User: The target is a Uma2 family endonuclease (restriction endonuclease fold) from Terriglobus.

Target sequence: MATTVHIPVSEYLRSSYEPDCDYVDGDLEERYLGEEWHSAVQGAISAIFYMHRKEWLLRALPEQRVQVSSTRFRVPDVCVVPSEKPFTGILTDPPVLCVEVLSPEDRFQRVVTRAQEYLHMGVPNIWIIDPKSRECWVLDASGGALPMVDEAFTIPGTPVGLTIADIFEEIDSAPKA

Starting minibinder: MSEEEEREERIEFIIRIIMMFMSIIRRLREALRSPDDEDDKEEIEALIAQLERNIRRLIRKLEELQ

Co-folded model of the target and the binder:
Amino acid sequence: MATTVHIPVSEYLRSSYEPDCDYVDGDLEERYLGEEWHSAVQGAISAIFYMHRKEWLLRALPEQRVQVSSTRFRVPDVCVVPSEKPFTGILTDPPVLCVEVLSPEDRFQRVVTRAQEYLHMGVPNIWIIDPKSRECWVLDASGGALPMVDEAFTIPGTPVGLTIADIFEEIDSAPKA
Amino acid sequence: MSEEEEREERIEFIIRIIMMFMSIIRRLREALRSPDDEDDKEEIEALIAQLERNIRRLIRKLEELQ
């Protein structure tokens, strides 16, 4: 008799992984972290939110697991919450913002599907960034990915304004040989 | 572009990312000298730790490419 390898939610919640994994209906899904380009954008966005935390009143949370449904947990590349809301566990309330940074193995539609899960659980701001082409999208209320052209990312009701150039400032300022 | 040229470009880019993270960590360490409170200090330390983990992963990638 074949034995299933499904993991109950309770086991996932008390386990830790390196790197942290998504959990989808009993199965662990490894995240492709996208090595250099993915790391650059993830780190830059997190640092930018920290440096503006007093003005923007928002905090980026590192390696934050988010429960998107009763049986699904995702680890957004960047997750942002209000500054006054400390969190030390798995986040069950919707973040203010989730950011997904594309990696070479990502198919765009699969990233959009993951972003739609954030929308469904109530996340009001969802950004998708391709670090290689520097193309960006925001998810609209219908779950469509709307391309951004020469605009800053914003979070309505906050002073947030963040361009792709702000994200890549340190990389772009480095001299080329 | 040849495979050798692509590998060299990746190596150069990874070094730039590491330099970027080291620059950000330096700024965060400066912020640690005057944190607003213990929660701010813990937040700064957590971000530094995340960036240091990212640097270690990037160093391992450099070793694979060489």

All structures and binding effects here come from computation rather than measurement.

What does I44V do to the binder?

Model: Computed binding is essentially unchanged. Ile44, in the binder's second helix, rests against the target's Tyr50. Valine is one carbon shorter, but the mutant has no reliable pose, so its contacts are unknown. The starting design remains the baseline.

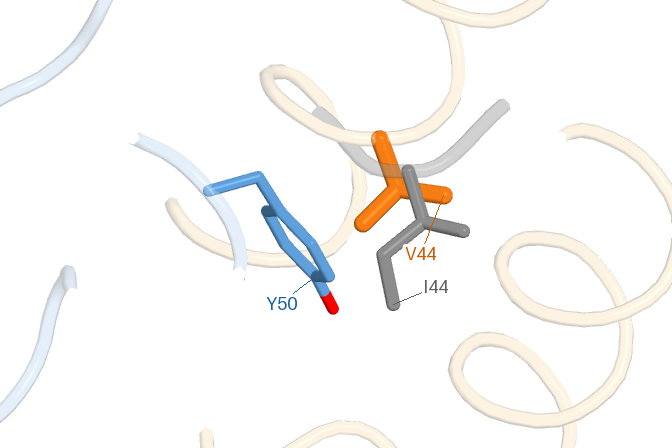
I44V beside the target's Tyr50, with the old side chain gray, the new one orange and target residues blue. Here and below, any dashes link polar atoms that lie close in one sampled model; only those that persist from model to model count as bonds in the text.

User: What about Q50N, in the same helix?

Model: This mutant ranks higher and becomes the baseline. Asparagine keeps glutamine's contact with the target's Pro62, and the binder's Leu47 now reaches that proline too. The shorter amide may let the helix settle closer.

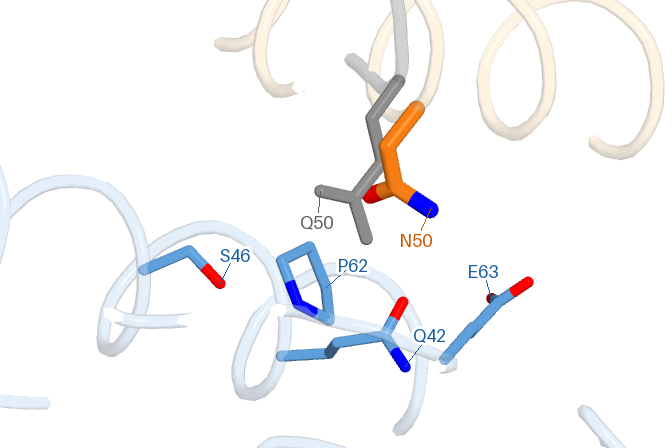
Q50N with the target's Gln42, Ser46, Pro62 and Glu63.

User: How do L28V, E43R, L47K and L58V fare together?

Model: Computed binding drops sharply, so the baseline stays. In it, the binder's Leu28, Glu43 and Leu47 all lie against the target's Tyr50. Glu43 also meets the target's Arg59, Leu47 its Pro62, and Leu58 its Glu36.

The mutant's pose is too uncertain to read. Shortening two leucines and bringing positive charges near the target's Arg59 could both hurt, but no single edit can be blamed.

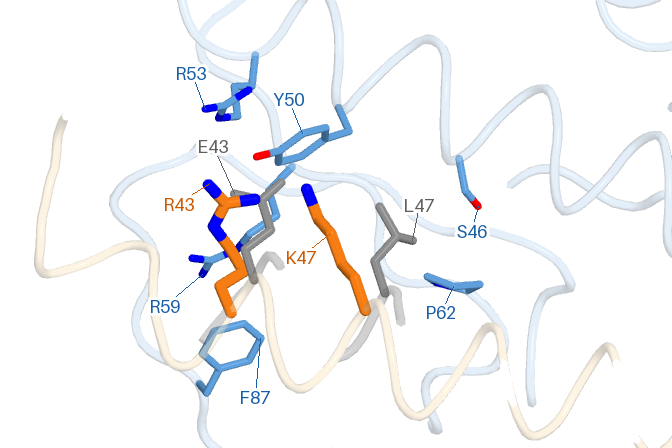
E43R and L47K laid onto the earlier pose, near the target's Tyr50, Arg53, Arg59 and Pro62.

User: And A46I?

Model: It is far superior by the score and is carried forward. Ala46, in the second helix, has no consistent contact, whereas isoleucine reaches the target's Phe87. A branched hydrocarbon suits an aromatic ring, so it probably covers nonpolar surface that alanine leaves unused. Elsewhere, the binder's Arg16 gains a hydrogen bond to the backbone of the target's Asp172.

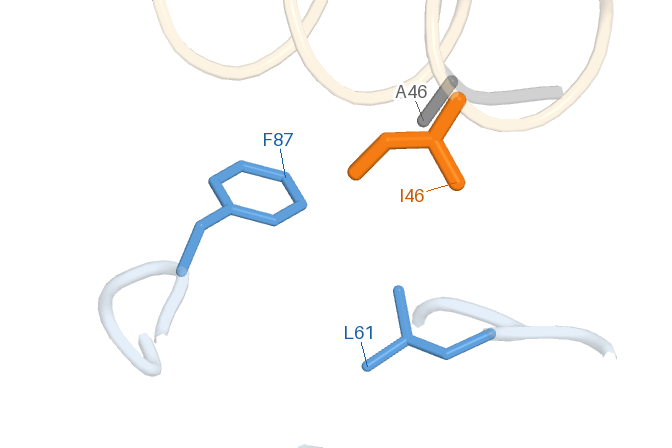
A46I with the target's Leu61 and Phe87.

User: What happens with M20W, in the first helix?

Model: Computed binding goes up, making this the new baseline. Met20 lies against the target's Glu170, Ile171 and Ala174. Tryptophan keeps those contacts and adds Ala44 and Pro175. Its broad ring seems to cover enough extra surface to outweigh two losses: the binder's Arg16 releases the Asp172 backbone, and its Phe21 leaves the target's Ala40.

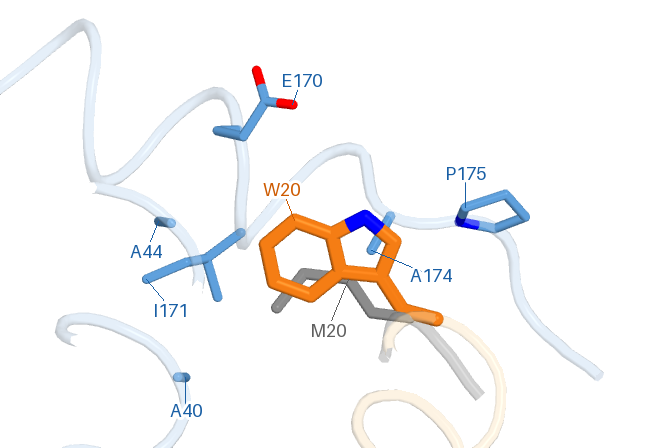
M20W among the target's Ala40, Ala44, Glu170, Ile171, Ala174 and Pro175.

User: What does A31H do?

Model: The mutant ranks about level and is not kept. Ala31, late in the first helix, only grazes the target's Tyr50. Histidine sits against that tyrosine and hydrogen-bonds to it, but the bond may merely replace one with water.

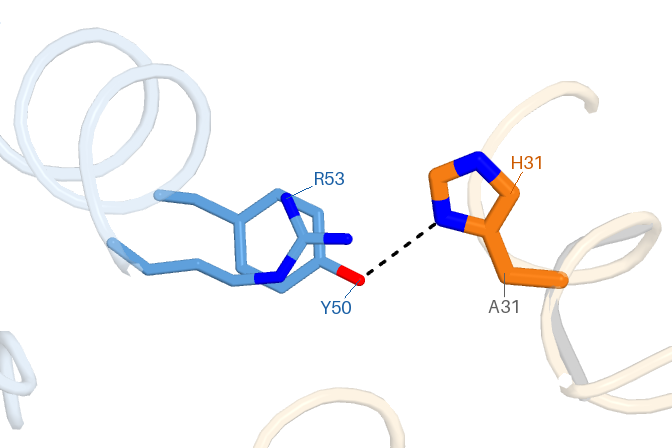
A31H near the target's Tyr50 and Arg53.

User: And A31F at the same position?

Model: Computed binding hardly moves, so alanine stays. Phenylalanine makes fuller contact with the target's Tyr50, while the binder's Asp40 gains a hydrogen bond to that tyrosine and its Asp39 meets the target's Phe87. These additions do not explain the flat result.

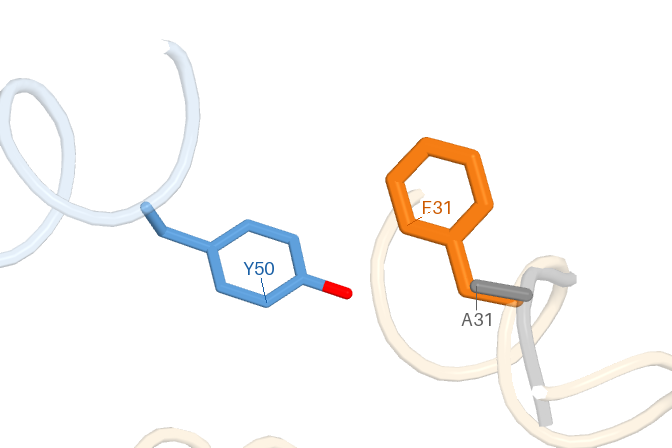
A31F beside the target's Tyr50.

User: How does I14R compare?

Model: It is inferior by the score and is dropped. Ile14, in the first helix, touches the target's Glu36. Arginine keeps the contact and adds a salt bridge, and the binder's Trp20 picks up the target's Ala40. Those gains cannot account for the decline, though stripping water from a charged group may cost more than the bridge repays.

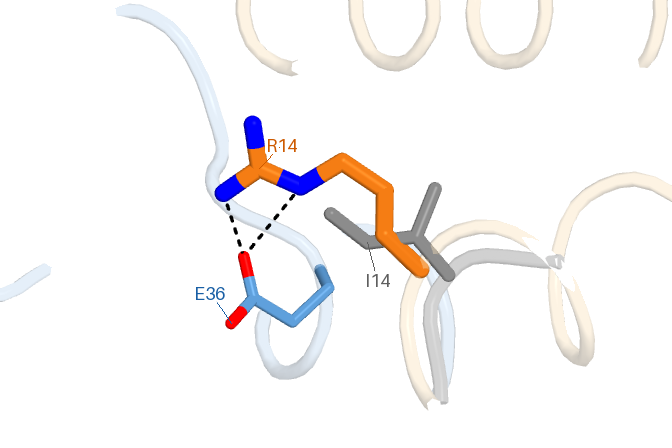
I14R beside the target's Glu36.

User: What about R16K?

Model: There is no real change in rank, and arginine is retained. In the current baseline, the binder's Arg16 hydrogen-bonds to the backbone of the target's Ile171 and Ala174 and lies along Pro175 and Lys176. Lysine bonds to the backbone of Ile171 and Asp172 and touches Ala174. Either donor appears able to serve this stretch of backbone.

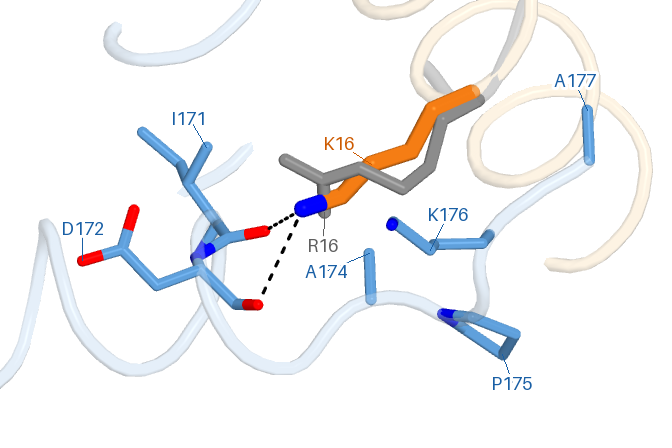
R16K with the target's Ile171, Asp172, Ala174, Pro175 and Lys176.

User: And I14A?

Model: Computed binding holds steady, as does the baseline. Alanine nearly loses isoleucine's contact with the target's Glu36, while the binder's Arg10 now lies against that glutamate and its Phe13 reaches the target's Ala40. Either Ile14 contributes little or its neighbors compensate.

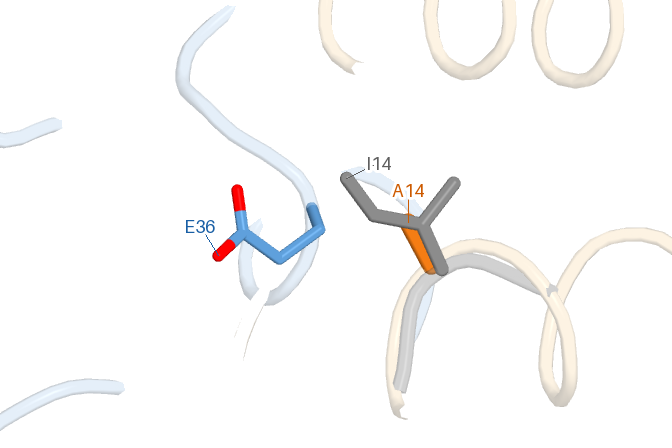
I14A near the target's Glu36.

User: What does A31V give?

Model: It roughly ties with the baseline and is set aside. Like alanine, valine just brushes the target's Tyr50. With histidine and phenylalanine also neutral, binder position 31 looks tolerant.

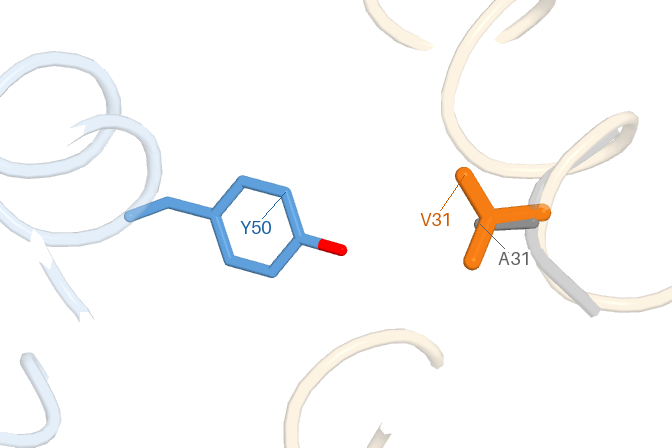
A31V near the target's Tyr50.

User: What about F21L, I44V, L58H and K61R combined?

Model: The mutant ranks lower and is not adopted. Phe21 covers the target's Ser39 and Gly43, while leucine scarcely reaches Ser39. Val44 keeps isoleucine's contact with the target's Tyr50. Leu58 lies against the target's Glu36 and Ser39; histidine still meets Glu36 and hydrogen-bonds to Ser39. Lys61 skims the target's Glu35 and Glu36, whereas arginine rests on the first and forms a salt bridge with the second.

Elsewhere, the gains include a salt bridge from the binder's Arg27 to the target's Glu170. However, the binder's Phe13 leaves the target's Ile171, Ile46 leaves Leu61, and Asn54 loses its hydrogen bond to Ser39. Lost nonpolar packing may outweigh the new polar bonds, but the edits' effects cannot be separated.

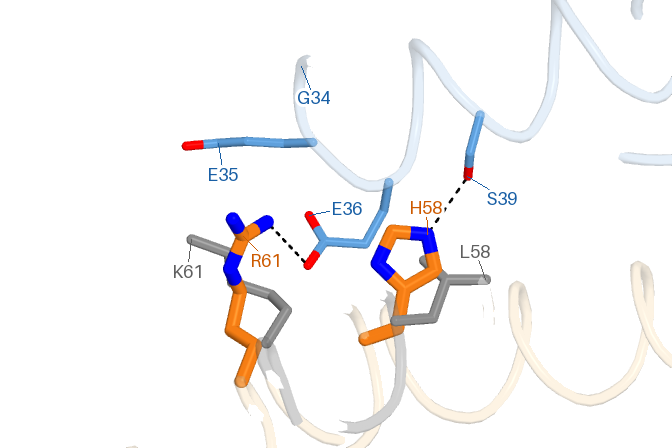
L58H and K61R with the target's Gly34, Glu35, Glu36 and Ser39.

User: How does N50H fare?

Model: Computed binding goes down, so asparagine stays. In this baseline, the binder's Asn50 touches the target's Pro62 and hydrogen-bonds to Glu63. Histidine keeps Pro62 and adds Gln42, but loses that bond. Nearby, the binder's Ile46 leaves the target's Leu61, Leu47 leaves Pro62, and Arg53 loses a salt bridge to Glu18. Since glutamine also ranks below asparagine, larger side chains may hold the helix away here.

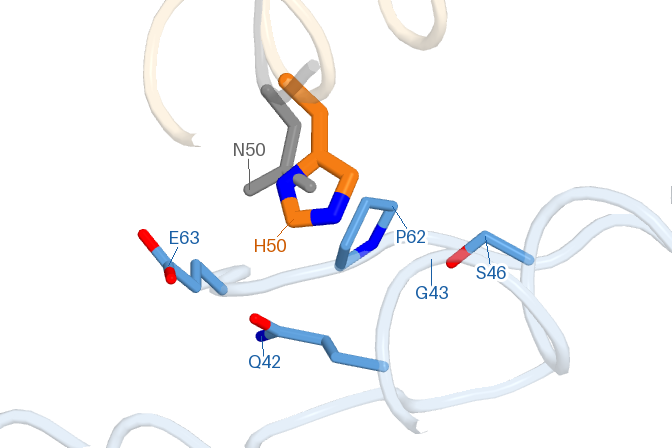
N50H with the target's Gln42, Gly43, Ser46, Pro62 and Glu63.

User: And S2T?

Model: The rank is much the same, and the edit is not kept. At the binder's N-terminus, neither serine nor threonine makes a lasting contact with the target.

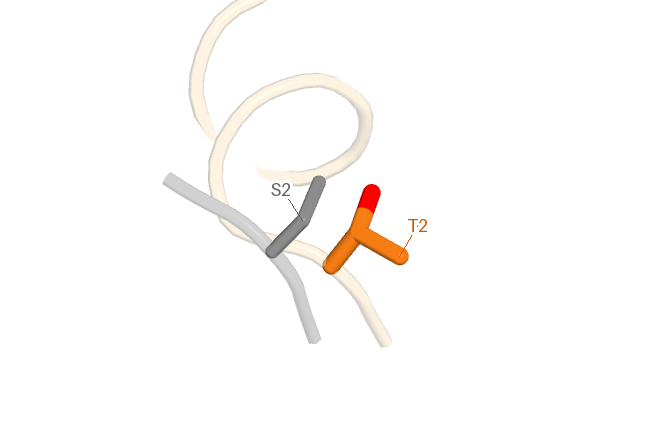
S2T, with no target residue close enough to draw.

User: What do M19V, A31H, D39L and I59R do together?

Model: This mutant is superior by the score, and all four edits are kept. Valine gives up Met19's faint contact with the target's Ala177. His31 goes beyond alanine's light touch, resting on the target's Tyr50 and hydrogen-bonding to it and to Arg53. Leu39 reaches the target's Glu84, where aspartate has no stable partner. Binder position 59 makes no regular contact as either isoleucine or arginine.

The binder's Asp36 and Asp37 also gain salt bridges to the target's Arg53 and Arg59, respectively, and its Asp40 hydrogen-bonds to Tyr50. Removing a negative charge near Glu84 may help, but no edit can take the credit, and A31H alone is neutral.

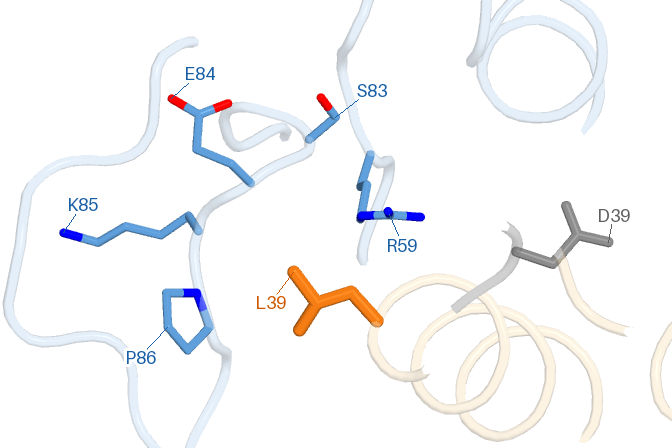
D39L, with the old binder laid onto the new pose, near the target's Arg59, Ser83, Glu84, Lys85 and Pro86.

User: Which design is best overall?

Model: That last mutant, carrying M19V, M20W, A31H, D39L, A46I, Q50N and I59R. It ranks far above the start, and its interface is predicted with confidence.

Final sequence: MSEEEEREERIEFIIRIIVWFMSIIRRLREHLRSPDDELDKEEIEILIANLERNIRRLRRKLEELQ

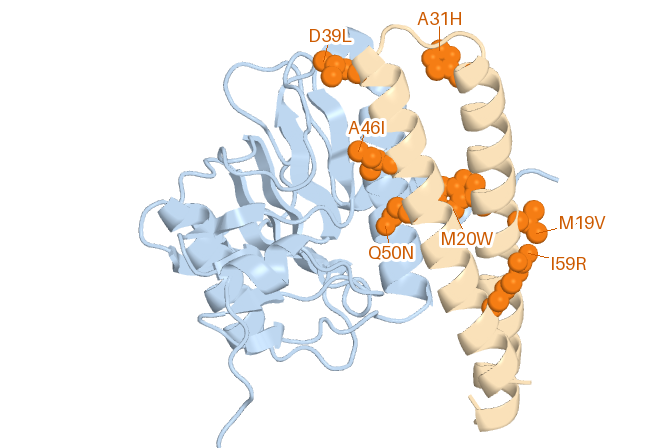
The final complex, with the target pale blue, the binder pale orange and side chains that differ from the start as orange spheres.

User: What does this target want from a binder?

Model: The single edits point to three binder positions. The predictions favor a branched hydrophobic residue at 46 against the target's Phe87 and Leu61, a large aromatic at 20 between Ala44 and Ile171, and a compact amide at 50 beside Pro62 and Glu63.

The modelled interface also uses the binder's Leu28, Ile44 and Leu47 around the target's Tyr50, and its Phe13, Phe21 and Leu58 along the target helix bearing Glu36 to Gly43. Acidic binder residues at 36, 37, 40 and 43 face the target's Arg53, Lys54 and Arg59, while basic ones at 10, 53, 57 and 61 meet its Glu18, Glu35, Glu36 and Glu63. Binder position 16 accepts arginine or lysine, and 31 tolerates varied side chains.

The predictions disfavor arginine at binder position 14 and histidine at 50. They also weigh against shrinking several hydrophobic contacts while adding positive charge, though that evidence comes only from combined edits. An extra salt bridge or hydrogen bond does not by itself ensure better computed binding.